Mutating an antibody against an F5/8 type C domain-containing protein

The target, an F5/8 type C domain-containing protein from Sphingobacteriaceae: MQLSFPSPQQVASYTLTSGGDAPGRDPKDWKFSGSTDGTTWVDLDTRTGETFSGRNLTKTYSFKNKVLYNHYRISISAVGSGSLFQLSEWRLIEVPEEQQ

The starting antibody Fv, with heavy (HC) and light (LC) chains each numbered sequentially: VH: QVQLVQSGGGVVQPGRSLKLSCLASGYTLSFFQQNWVKQRPGRGLEWIGRIYSYSGKPHYNQDFKDRFTISRDKSKNTLYLQMNSLRPEDTAVYYCARFSPHDITDWGQGTLVTVSS VL: DIQMTQSPSTLSASVGDRVTITCKASENIELWGSWYQQKPGKAPKLLIYGDNILQTGVPSRFSGSGSGTDFTLTISSLQPDDFATYYCGQDHSKSDTFGQGTKVEVK

All structures and binding outcomes here are computational estimates, and none has been measured.

What does HC R50->H/K57->E, in CDR-H2, do to the starting design, our first baseline? It is predicted to diminish binding. Histidine removes a positive charge near target K66, but neither new residue holds a steady contact, and HC Y52 shifts from target E97 and E98 to Q100. The new glutamate may be unwelcome near that acidic pair.

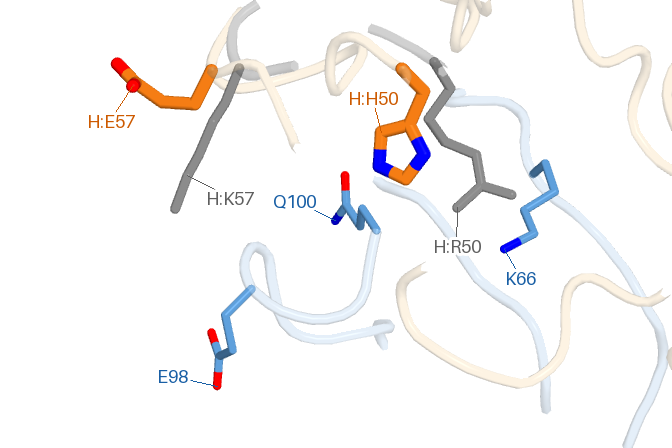
HC R50->H/K57->E with target K66, E98 and Q100, showing old side chains in gray, new ones in orange and target residues in blue. The close-ups each come from a single predicted structure, whose polar contacts are dashed; a bond that most other predictions lack is treated as absent in the text.

How does HC F31->R/Y52->E fare? Computed binding goes down. In CDR-H1, arginine keeps the backbone hydrogen bond to target L68 and adds a bond to N70, but stops packing against L68. CDR-H2 loses its hydrogen bonds to target E97, plausibly because a repelling glutamate replaces the ring that lay against E97 and E98.

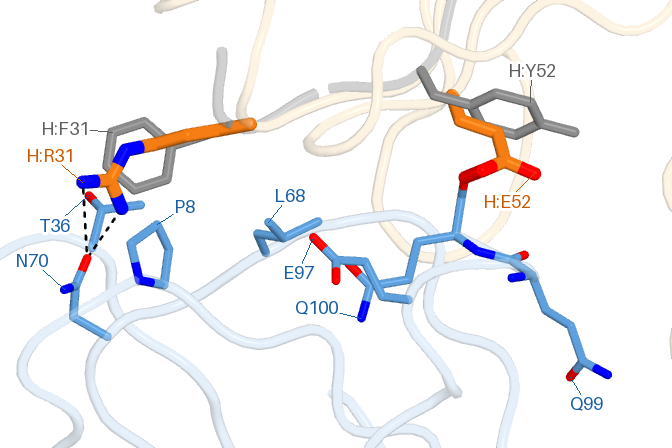
HC F31->R/Y52->E with target P8, T36, L68, N70, E97 and Q100.

What follows from HC P101->R/D103->V, in CDR-H3? The pair is predicted to destabilize the complex severely. The baseline's proline nestles against target L44, N65 and V67 while its backbone bonds to K66, and the aspartate forms a salt bridge with K64. The variant cannot be placed reliably, so the loss of these anchors is only a possible explanation.

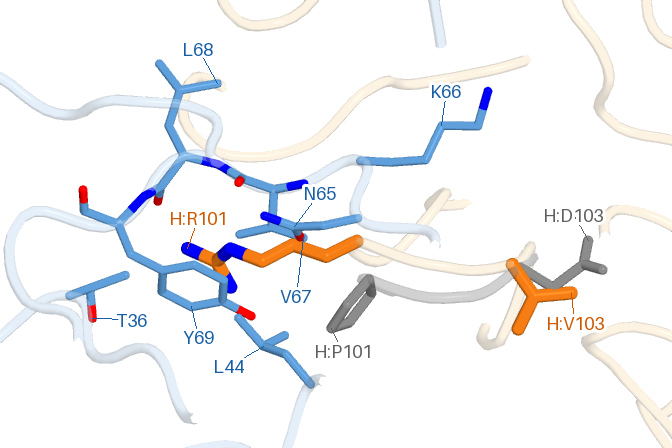
HC P101->R/D103->V overlaid on the baseline's pose, with target L44, N65, K66 and V67.

What if two CDR-H2 serines grow, through HC S53->K/S55->L? This is expected to hurt binding. Both original residues hydrogen-bond to target E97. Lysine instead reaches target Q10 and K66 through L68, while leucine finds no lasting partner. The new contacts apparently do not repay the loop's lost hold on E97.

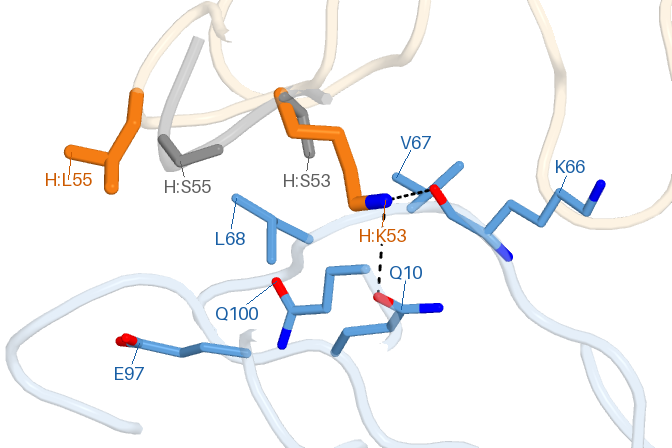
HC S53->K/S55->L with target Q10, K66, V67, L68 and E97.

How does HC F31->Y/S100->G compare? It is predicted to boost binding greatly and becomes the baseline. Tyrosine gives up packing on target L68 but keeps a ring against P8 and T36 and adds a hydrogen bond to N70. Glycine, like serine, only grazes target K66 and V67, yet it may let CDR-H3 settle, since HC H102 gains contacts with K64 and K66. The trial cannot divide the credit between the mutations.

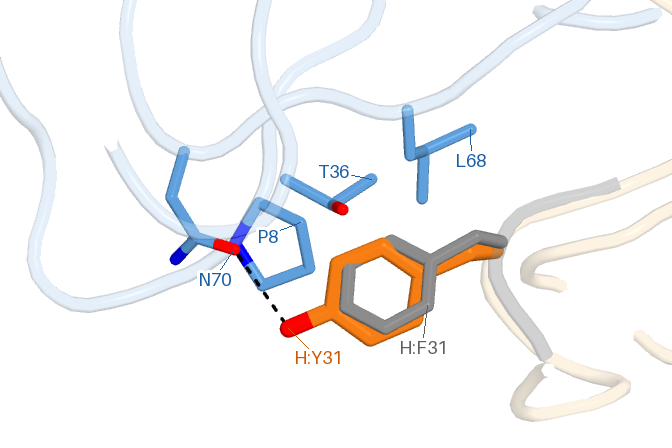
HC F31->Y with target P8, T36, L68 and N70.

What comes of HC Y52->R/HC F99->E/LC D96->Y? Computed binding falls sharply. In CDR-H3, glutamate adds a salt bridge to target K66, which the new CDR-L3 tyrosine merely brushes. Arginine meets target Q99 and Q100 instead of E97 and E98, HC S53 loses its bonds to E97, and HC Q33 leaves K66. These losses may outweigh the new bridge, though no single mutation can be blamed.

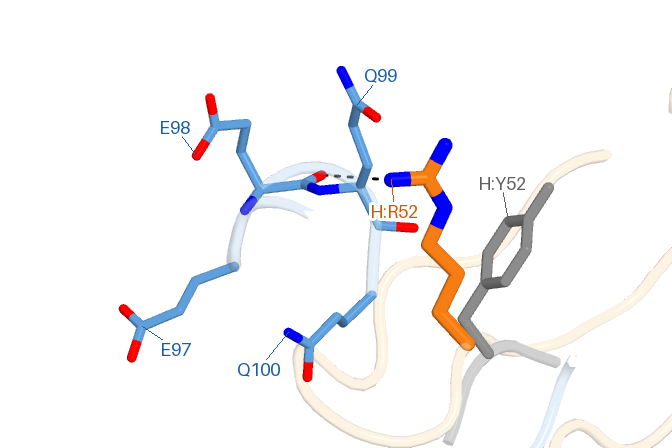
HC Y52->R with target E97, E98, Q99 and Q100.

Where does HC Y31->N/P101->I lead? It gives a far poorer predicted binder, with no dependable model of its contacts. Asparagine removes the ring that lies on target P8 and T36. Isoleucine is hydrophobic enough for the patch around target V42, L44 and V67, but lacks proline's backbone constraint, which may help shape CDR-H3.

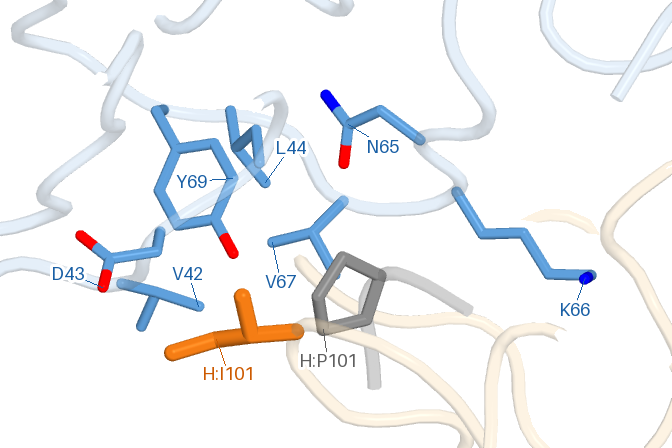
HC P101->I overlaid on the baseline's pose, with target V42, L44, N65, K66 and V67.

What is the effect of HC Y31->F/Y54->L/D103->V? It is expected to hurt binding badly. Each mutation removes a polar link: the hydrogen bond from HC 31 to target N70, that from HC 54 to E97, and the salt bridge from HC 103 to K64. Phenylalanine and leucine still lie against the target, which suggests that packing alone cannot replace those links.

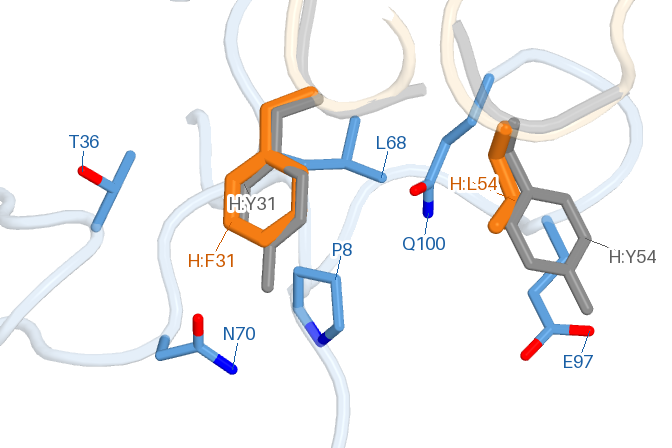
HC Y31->F/Y54->L with target P8, T36, L68, N70, E97 and Q100.

How does the complex respond to HC Y52->P/H102->E? It is predicted to be strongly destabilized. Proline touches target Q100 rather than E97 and E98. In CDR-H3, glutamate retains just one backbone bond to target K64, whereas histidine also packs against it and bonds to K66. Despite new LC contacts with target S62, F63 and K66, both mutated loops seem to lose their grip. An acid beside a lysine need not form a salt bridge.

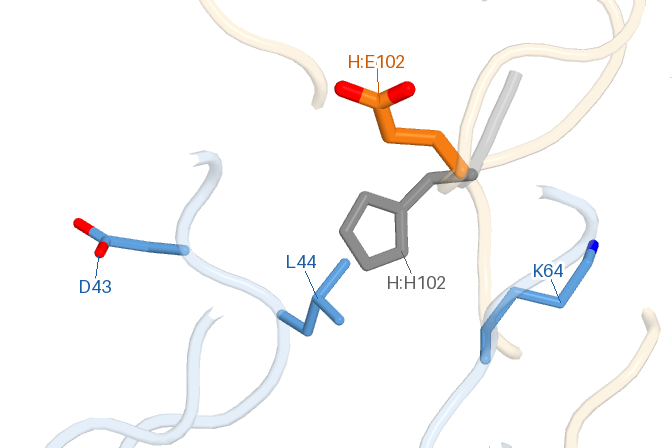
HC H102->E with target D43, L44 and K64.

What happens with HC Q33->Y/HC Y52->R/LC W32->D? Computed binding goes up, making this the baseline. Where glutamine touches target K66, tyrosine also reaches Q100 and hydrogen-bonds to Q10. Arginine bonds to target Q10 and Q100 and pairs with E94, while the CDR-L1 aspartate replaces packing on K64 with a salt bridge. This network apparently outweighs CDR-H2's lost bonds to E97. The same arginine appears in the sixth trial, so its value probably depends on its neighbors.

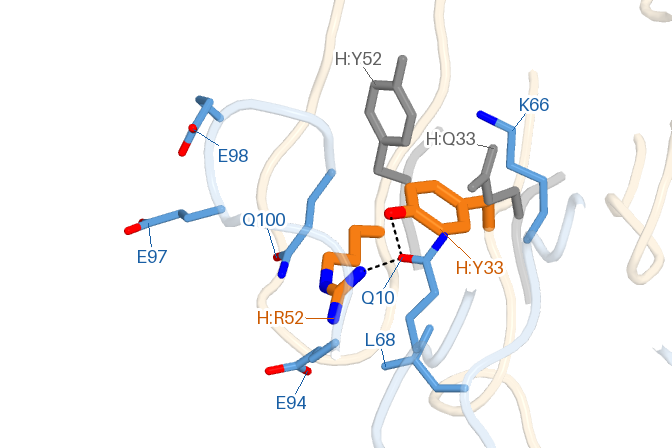
HC Q33->Y/Y52->R with target Q10, K66, L68, E94, E97 and Q100.

What does HC Y31->M/Y54->W/F99->P bring? It is predicted to diminish binding greatly. Methionine loses tyrosine's contacts with target N70, proline scarcely reaches the K66 that phenylalanine rests on, and HC R52 lets go of Q10 and L68. Tryptophan's added contact with target S7 and salt bridges gained elsewhere seem insufficient compensation.

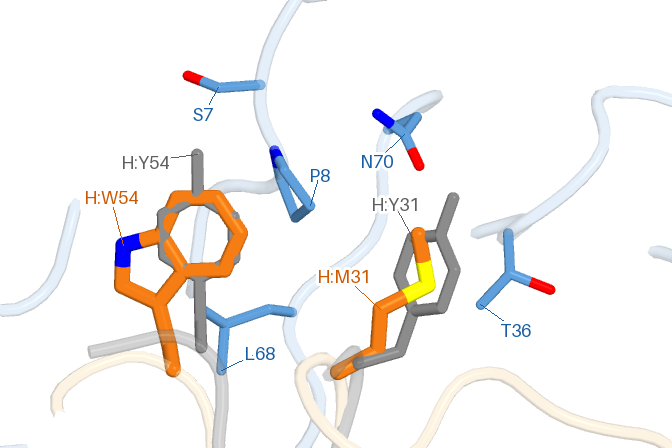
HC Y31->M/Y54->W with target S7, P8, T36, L68 and N70.

What about HC S30->Y/G100->P? Computed binding drops steeply. The original residues only skim the target, serine at L68 and glycine at K66 and V67. Tyrosine makes no steady contact, proline still skims V67, and HC Y31 stops packing on target N70. These small changes do not explain so large a drop, though proline might distort CDR-H3.

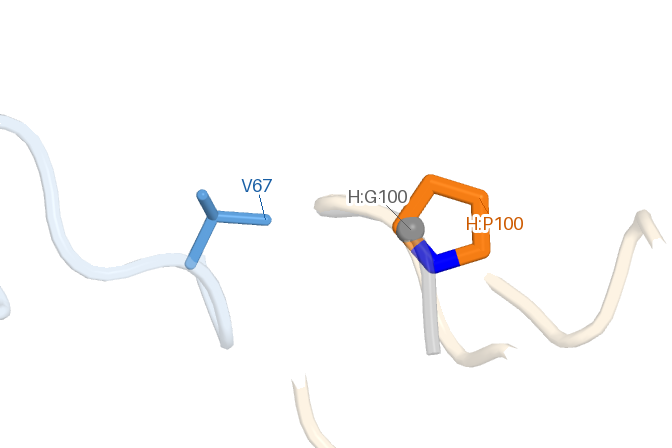
HC G100->P with target V67.

How does HC Y31->L/R52->H perform? It is a poorer predicted binder. Leucine keeps target P8 and T36 but loses N70. Histidine keeps target L68 and Q100 but loses Q10 and E94, and HC Y33 also parts from Q10. Both replacements may be too short to sustain the polar network.

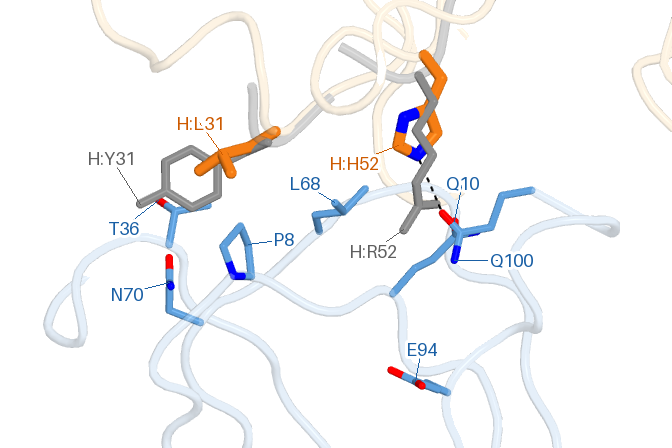
HC Y31->L/R52->H with target P8, Q10, T36, N70, E94 and Q100.

What results from HC R52->I/P101->Y? It is expected to hurt binding. Of arginine's contacts, isoleucine preserves only packing on target Q100. Tyrosine spreads over target V42, V67 and Y69 but lacks proline's backbone bond to K66. Although LC D91 gains bonds to K66, trading polar links for hydrophobic bulk appears unfavorable here.

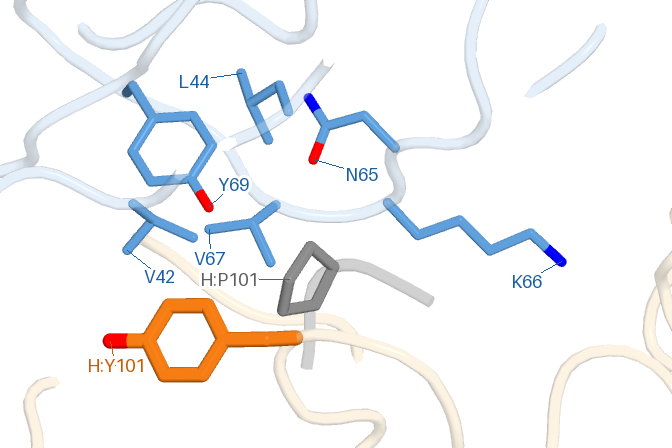
HC P101->Y with target V42, L44, K66, V67 and Y69.

What does HC F32->Y/F99->E change? It is predicted to stabilize the complex and becomes the baseline. In CDR-H1, tyrosine rests on target V67 just as phenylalanine does. Glutamate keeps the packing on target K66 and adds a salt bridge, and LC D91 gains one too. Charge pairing is the likelier cause, though it is not isolated, and the same glutamate with other partners accompanies a large predicted loss in the sixth trial.

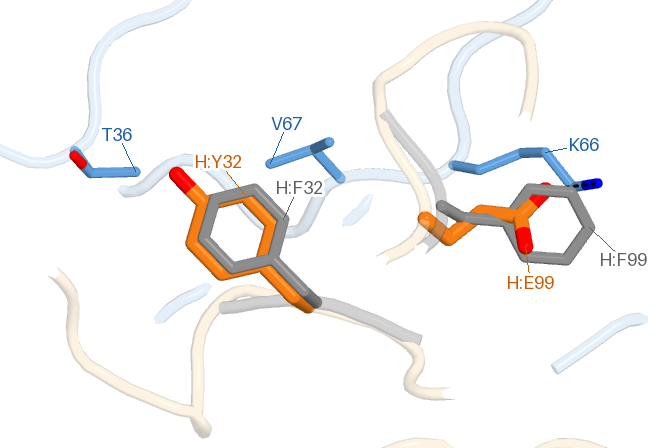
HC F32->Y/F99->E with target T36, K66 and V67.

How does HC Y33->Q/P101->N turn out? Computed binding goes down. Glutamine loses target Q10 and L68 and hardly meets K66 or Q100, while HC R52 loses its bonds to Q10 and Q100, suggesting that the tyrosine helps position it. Asparagine keeps the backbone bond to target K66 and exchanges packing on V67 for hydrogen bonds to N65 and Y69, so its share of the loss is unclear.

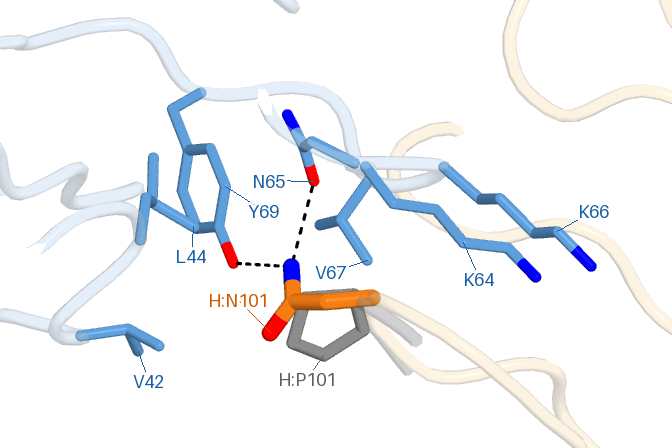
HC P101->N with target N65, K66, V67 and Y69.

The best design comes from the fifteenth trial and is a far better predicted binder than the start. It carries HC F31->Y/F32->Y/Q33->Y/Y52->R/F99->E/S100->G and LC W32->D, and its interface is modelled with confidence.

Its sequence: VH: QVQLVQSGGGVVQPGRSLKLSCLASGYTLSYYYQNWVKQRPGRGLEWIGRIRSYSGKPHYNQDFKDRFTISRDKSKNTLYLQMNSLRPEDTAVYYCAREGPHDITDWGQGTLVTVSS VL: DIQMTQSPSTLSASVGDRVTITCKASENIELDGSWYQQKPGKAPKLLIYGDNILQTGVPSRFSGSGSGTDFTLTISSLQPDDFATYYCGQDHSKSDTFGQGTKVEVK

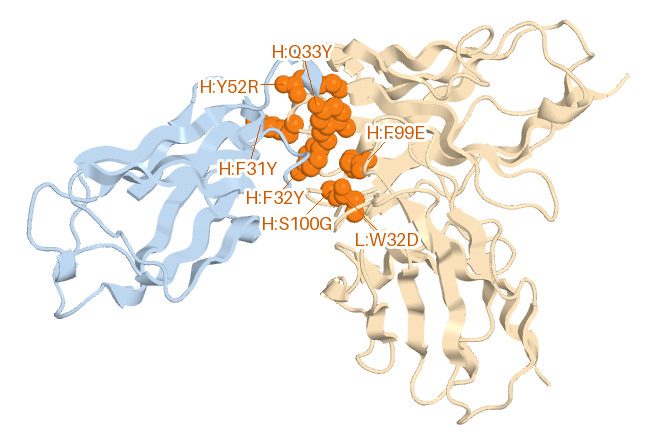
The final complex, with the target pale blue, the binder pale orange and side chains that differ from the start as orange spheres.

What, then, does this target want from a binder? Because the mutations come in groups, each preference is an inference. The predictions favor acidic side chains around the target's loop lysines, with LC D32 at K64, HC E99 at K66 and LC D91 at both. They also favor a CDR-H3 whose backbone bonds to that loop, with glycine at HC 100, proline at HC 101 and histidine at HC 102.

Elsewhere they favor side chains that can both pack and hydrogen-bond. Tyrosine at HC 31 covers target P8, T36 and N70 while its backbone bonds to L68. HC Y33 and HC R52 together engage target Q10, L68 and Q100, and the rings of HC Y32 and HC Y54 rest on V67 and on P8 and L68, respectively. The hydrogen bond from HC Y31 to target N70 and the salt bridge from HC R52 to E94 are absent from the final model, so they look less dependable.

The predictions disfavor designs that remove the ring at HC 31, replace HC P101, put proline at HC 52, 99 or 100, or swap polar links for purely hydrophobic contact. Giving up the hold on target E97 is favored only where a new network, such as the one around Q10 and Q100, takes its place.